# A minibinder against a Pseudonocardiales thiol-disulfide oxidoreductase

The starting design is a helical minibinder of 89 residues: SLDEEARRLKARFNGNFWAIFFYISREAGVSEFDLLLALQELGVIDDRKEVEAEAERIIRRLKRKFGRSVDPNKLRVFFVYFYLKMQEQ

Its target is a thiol-disulfide oxidoreductase from Pseudonocardiales: MPNRMNLTAGTLVFDGDCGFCMRALGWLRVLDRDSRITTVPAQRPGAAELVDATVPECAASVRWKGADGTTAAGAEAANAALAVALGTELPVRLYRRTRTIQEAVYDWVSRHRGRLPGLTPWCRRYPGDCGRVD

Predicted starting complex, target first:
Amino acid sequence: MPNRMNLTAGTLVFDGDCGFCMRALGWLRVLDRDSRITTVPAQRPGAAELVDATVPECAASVRWKGADGTTAAGAEAANAALAVALGTELPVRLYRRTRTIQEAVYDWVSRHRGRLPGLTPWCRRYPGDCGRVD
Amino acid sequence: SLDEEARRLKARFNGNFWAIFFYISREAGVSEFDLLLALQELGVIDDRKEVEAEAERIIRRLKRKFGRSVDPNKLRVFFVYFYLKMQEQ
């Protein structure tokens, strides 16, 4: 039986200074054939409010808000985005059965993301979209 | 124009992105995996001129790997189709 999650749209706030995060974003955009996901760099003013989070929270992990108002972070957010891109709740269902492992992997990747190979960071390519340079 | 060719490609397959993808992989002489890698590299670029420049770099890379069997025009048409598809929303 298909799940009843609202899969029609969502917003993903990502780290615009992270090259590895750009590689992940590229794969998500390839899979999102119906363009259901709005992607926003955390460095854009107001980005955190789009996903009901704070600026420090968006700096700590990727954040998500679905069309139904539900929010998520970390590996949960990644799987919610994947579910919307593919049009099926399967990634979220699998996440729930493997949460501890997936979040541990996410945390390891997050701590080492500066050393992982990636693509040109969003904020380097589009610095105006990341208006805050700190 | 590449835009006209991309529209004809879309029409031929009734907008079925993955059908077009497999057709291009076969007809342009590149592996499915390498074509997916190309798409994820292009998928993070919003500017049309920048996409076209990166697409040409990708096509040169594919020609080095797969040789003379690569059809660069089919790849260009497909990458324009992908870009336009991303802009439709």

The structures and outcomes described here are model predictions, untested by experiment.

The binder's helix 3 lies against the target helix bearing Gly26 and Trp27. The following loop, binder residues 44 to 47, reaches target Met22, Leu25, Arg29, Arg125 and Tyr126, while helices 2, 4 and 5 add flanking contacts. All substitutions are in the binder, and each variant is compared with its parent sequence, the best design so far.

## The loop and its flanking helices

Q: What comes of changing loop aspartate 47 to leucine and helix 4 glutamate 50 to tyrosine?

A: Predicted affinity is far lower, and the variant cannot be placed reliably. Asp47 only grazes target Tyr126, whereas Glu50 hydrogen-bonds to it and forms a salt bridge with Arg125. Removing negative charge near that arginine may hurt, though neither substitution is isolated.

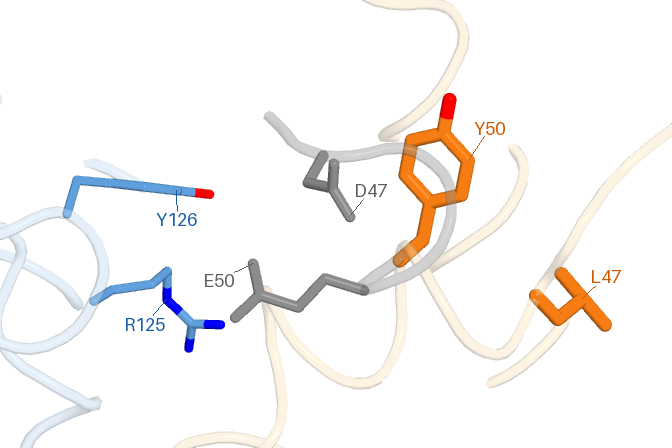
Aspartate 47 to leucine and glutamate 50 to tyrosine, overlaid on the parent's pose, with old side chains gray, new ones orange and target Arg125 and Tyr126 blue. In every panel, a dashed line is a polar contact in that particular model; a bond that most other predictions lack is treated as absent in the text.

Q: How does valine 44 to tryptophan fare in the loop?

A: This variant is predicted to bind far more weakly. Val44 rests against target Met22 and Leu25, and with tryptophan no dependable binding mode emerges. The large ring may be hard to accommodate in this parent sequence.

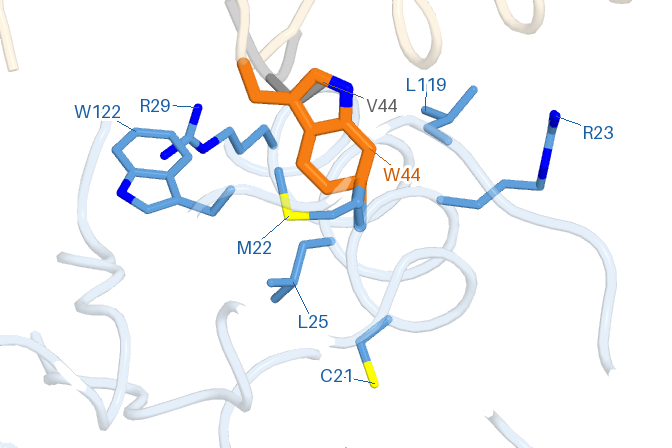
Valine 44 to tryptophan, near target Met22, Leu25, Arg29 and Trp122.

Q: What about valine 44 to leucine with glutamate 50 to phenylalanine?

A: Predicted affinity is much lower, and the binder's placement is uncertain. Leucine remains hydrophobic, but phenylalanine cannot reproduce Glu50's polar bonds to target Arg125 and Tyr126. Either substitution could be responsible.

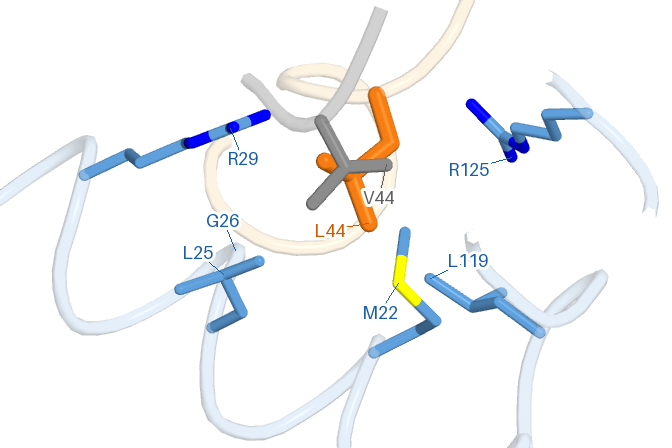
Valine 44 to leucine, near target Met22, Leu25 and Arg125.

Q: What does glutamine 40 to phenylalanine do in helix 3?

A: Much weaker binding is predicted, with no trustworthy arrangement of the complex. Gln40 lies against target Gly26 and Trp27, where the helices may approach too closely for a rigid ring.

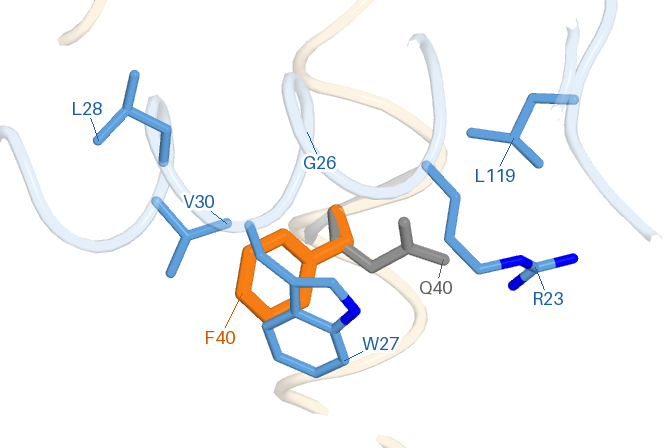
Glutamine 40 to phenylalanine, overlaid on the parent's pose beside target Gly26 and Trp27.

Q: What follows from aspartate 46 to phenylalanine in the loop?

A: Predicted affinity is higher, and this becomes the parent sequence. The salt bridge to target Arg29 disappears, but Phe46 keeps the backbone hydrogen bond to target Tyr126 and adds packing against it. Aromatic contact may be worth more here than an ion pair that competes with water.

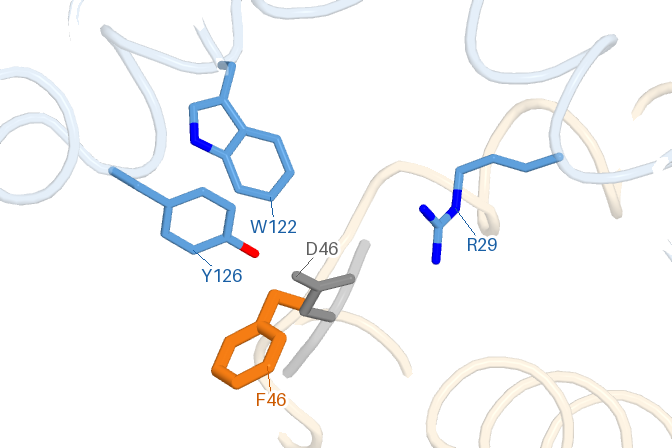
Aspartate 46 to phenylalanine, with target Arg29, Trp122 and Tyr126.

## Helix 3 and the interface margins

Q: How does glutamine 40 to glycine affect the design?

A: It is predicted to bind far more weakly. Glycine gives up most of the packing on target Gly26 and Trp27, and binder Glu50 loses its hydrogen bond to Tyr126. New contacts, including a salt bridge from binder Glu41 to target Arg23, apparently do not compensate.

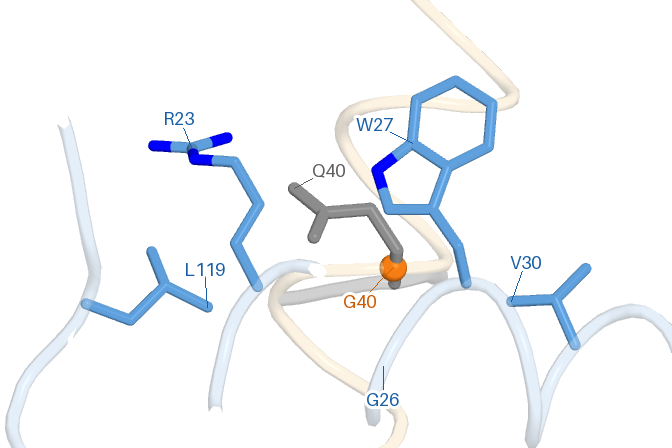
Glutamine 40 to glycine, facing target Gly26, Trp27 and Val30.

Q: And glycine 43 to alanine, at the end of helix 3?

A: Tighter binding is predicted, so Ala43 is carried forward. It keeps the backbone hydrogen bond to target Arg29 and now touches Gly26; the methyl probably fills a small gap and steadies the helix. Binder Phe46 also meets Arg29, and binder Val44 gains a backbone hydrogen bond to target Tyr126 as Glu50 loses its own bond there.

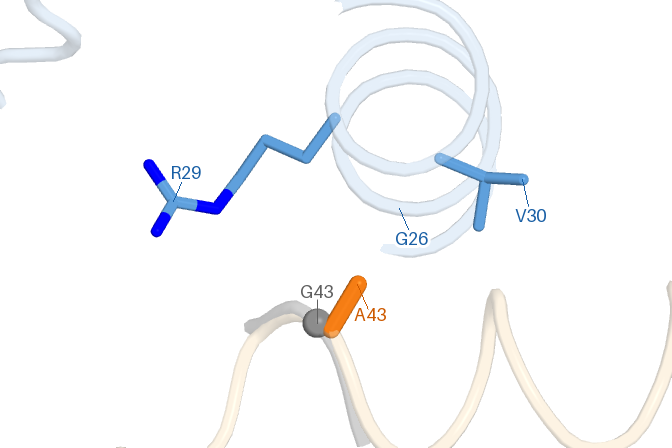
Glycine 43 to alanine, beside target Gly26, Arg29 and Val30.

Q: What happens with glutamine 40 to methionine plus lysine 49 to glutamate in helix 4?

A: Predicted affinity is about the same, and the parent sequence stays. Similar in size to glutamine, Met40 preserves contact with target Gly26 and Trp27 and adds Arg23, though binder Val44 loses its backbone bond. Neither residue at 49 engages the target consistently.

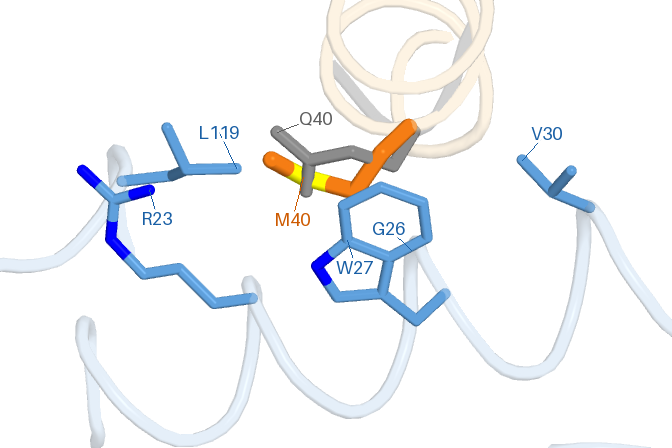
Glutamine 40 to methionine, with target Arg23, Gly26 and Trp27.

Q: What is the effect of glutamine 89 to arginine at the C-terminus?

A: Predicted binding hardly changes, and the variant is set aside. Arg89 reaches target Ser35, while Gln89 has no lasting contact in this parent. A contact from a presumably mobile terminus may contribute little.

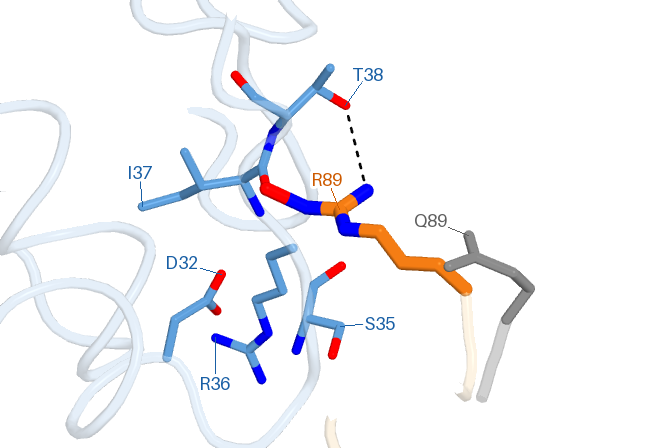
Glutamine 89 to arginine, near target Ser35 and Ile37.

Q: How do leucine 36 to isoleucine and glutamate 41 to aspartate in helix 3 combine with phenylalanine 46 to tyrosine?

A: Predicted affinity is far lower. Ile36 still meets target Trp27, Asp41 gains a salt bridge to Arg23, and Tyr46 trades packing on Arg29 for a hydrogen bond. Binder Val44 loses its backbone bond, but the contacts do not explain so large a drop.

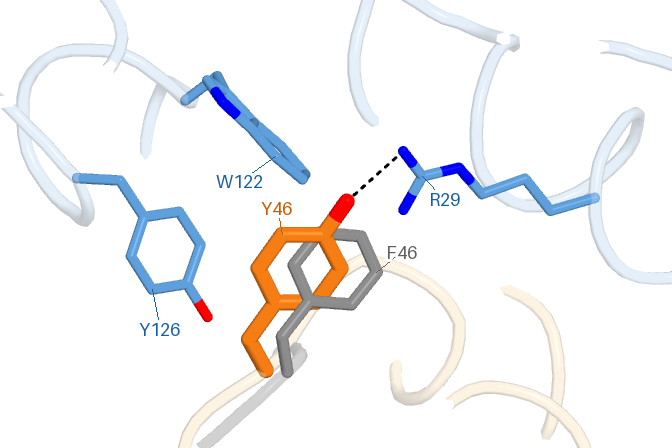
Phenylalanine 46 to tyrosine, with target Arg29, Trp122 and Tyr126.

Q: What about leucine 37 to phenylalanine and leucine 39 to alanine, both in helix 3?

A: The variant is predicted to bind more weakly. Phe37 engages target Trp27 more fully than leucine does, while position 39 still only skims Val30. Binder Phe17 loses target Arg33 and Val44 loses its backbone bond, suggesting a shifted fit.

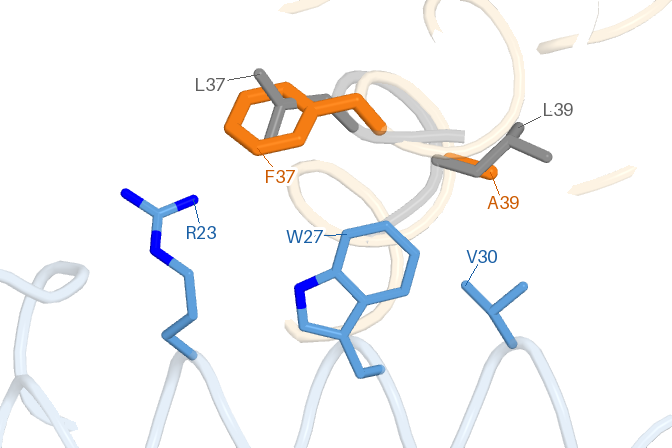
Leucine 37 to phenylalanine and leucine 39 to alanine, with target Arg23, Trp27 and Val30.

Q: What does phenylalanine 66 to tyrosine do in helix 4?

A: Predicted affinity is essentially unchanged, so Phe66 stays. Neither ring has a stable target contact. Binder Ala43's packing on target Gly26 and Val44's backbone bond lapse without evident cost.

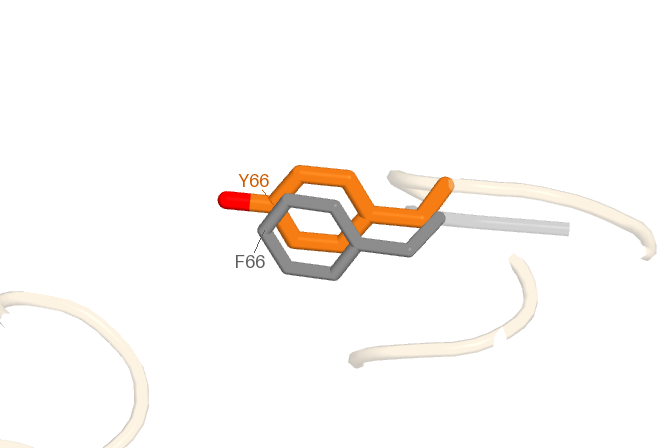
Phenylalanine 66 to tyrosine, with no target residue near enough to show.

Q: What results from leucine 37 to glutamate, glutamine 40 to glycine and glutamine 89 to arginine together?

A: Predicted affinity is higher, and all three enter the parent sequence. Where Leu37 makes only glancing contact, Glu37 forms a salt bridge with target Arg23 and hydrogen-bonds and packs with Trp27. Gly40 and Arg89 scarcely reach the target, while binder Trp18 gains target Leu31 and Leu36 shifts from Trp27 to Val30. Gly40, harmful alone in an earlier parent, may let Glu37 approach, but their contributions cannot be separated.

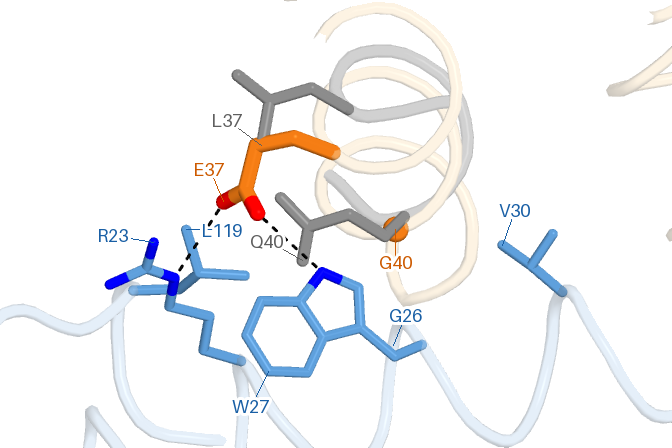
Leucine 37 to glutamate and glutamine 40 to glycine, with target Arg23, Gly26 and Trp27.

## Across helix 2, helix 3 and the loop

Q: How does the design respond to tryptophan 18 to glutamine in helix 2, glutamate 37 to tryptophan and loop isoleucine 45 to asparagine?

A: Far weaker binding is predicted. Gln18 abandons target Leu31 and Arg33, Trp37 merely rests on Arg23, and Asn45 swaps packing on Arg125 for a hydrogen bond. The loop also loses its backbone bonds to target Tyr126. Several losses probably add up.

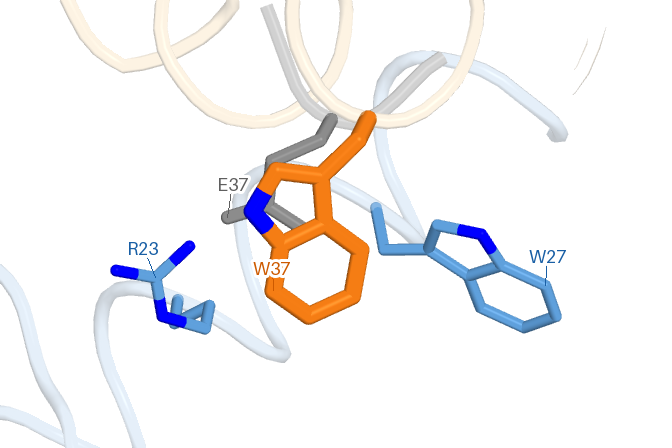
Glutamate 37 to tryptophan, beside target Arg23 and Trp27.

Q: What about valine 44 to alanine, isoleucine 45 to leucine and arginine 89 to tryptophan?

A: Predicted affinity is much lower, with no reliable placement. In the parent sequence, Val44 contacts target Met22, Ile45 contacts Arg125, and Arg89 only brushes Ser35. Shrinking and reshaping the loop's hydrophobic surface is a plausible cause.

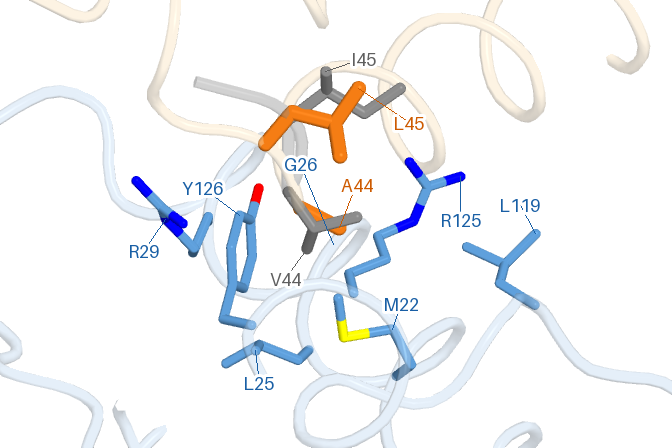
Valine 44 to alanine and isoleucine 45 to leucine, near target Met22, Arg125 and Tyr126.

Q: What follows from alanine 43 to arginine?

A: The design is predicted to bind much more weakly. Arg43 touches target Arg29 and Val30 but loses alanine's Gly26 contact and backbone bond to Arg29. Its bulk and the positive charge beside Arg29 probably both hurt.

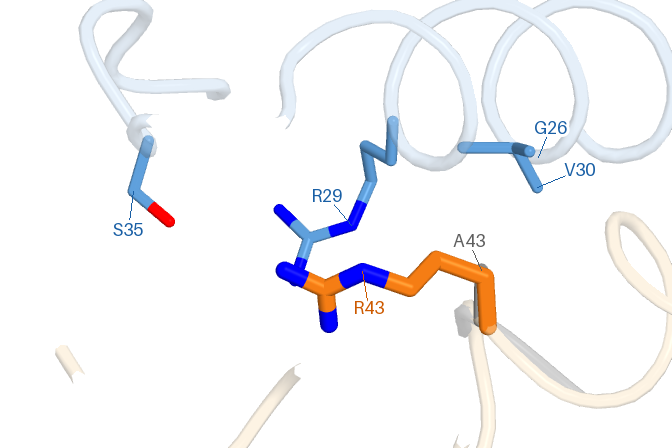
Alanine 43 to arginine, with target Gly26, Arg29 and Val30.

Q: How does leucine 36 to phenylalanine fare with valine 44 to tryptophan?

A: Predicted affinity is higher, and both are kept. Phe36 extends leucine's contact with target Val30 to Trp27 and Leu31. Trp44 retains valine's contacts with target Met22 and Tyr126, adds Leu25, Arg29, Thr39 and Trp122, and hydrogen-bonds to Leu25's backbone. Since tryptophan alone fares badly in the starting design, its fit probably depends on Phe36 or the intervening substitutions.

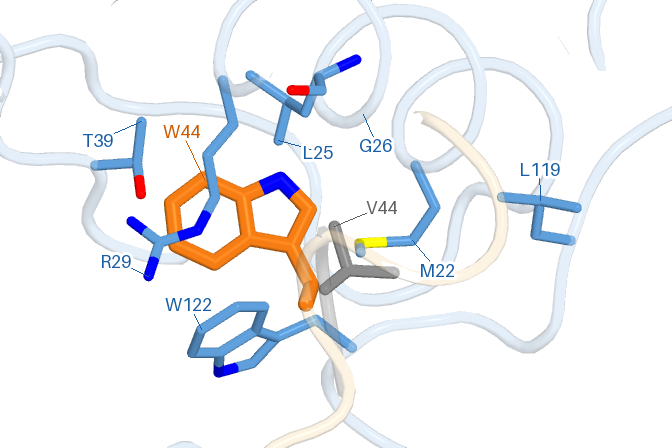
Valine 44 to tryptophan, among target Met22, Leu25, Arg29, Thr39 and Trp122.

## The whole interface

That variant is the best overall, predicted to bind far more tightly than the starting design: SLDEEARRLKARFNGNFWAIFFYISREAGVSEFDLFEALGELAWIFDRKEVEAEAERIIRRLKRKFGRSVDPNKLRVFFVYFYLKMQER

It carries Phe36, Glu37, Gly40, Ala43, Trp44, Phe46 and Arg89.

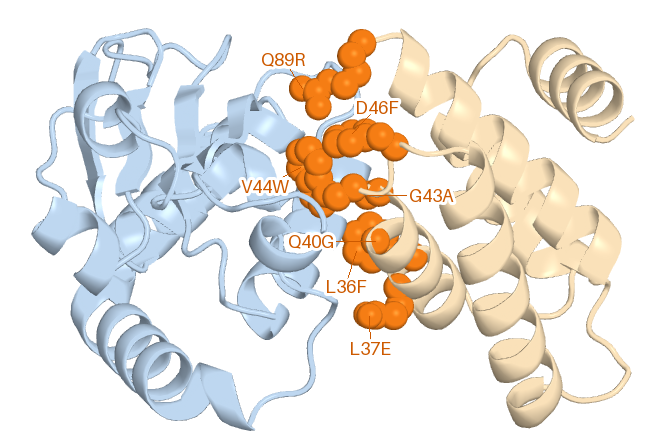
The final complex, with the target pale blue, the binder pale orange and side chains that differ from the start as orange spheres.

Along helix 3, the predictions favor an aromatic residue at binder position 36 against target Trp27, Val30 and Leu31, an acid at 37 for Arg23 and Trp27, and a small alanine at 43 against Gly26. In the loop they favor hydrophobic Trp44, Ile45 and Phe46, with backbone hydrogen bonds to target Tyr126. Binder Phe17 and Trp18 supply flanking aromatic packing, and Glu50 keeps its salt bridge to target Arg125.

Only Ala43 and Phe46 raise predicted affinity as single substitutions; Gly40 and Trp44 are favored only in combination with others. The predictions argue against a large positive residue at 43 and an aromatic ring at 40. Less directly, since these come from combined variants, they also discourage removing the acids at 37 and 50 or trimming the hydrophobic side chains at 18, 44 and 45.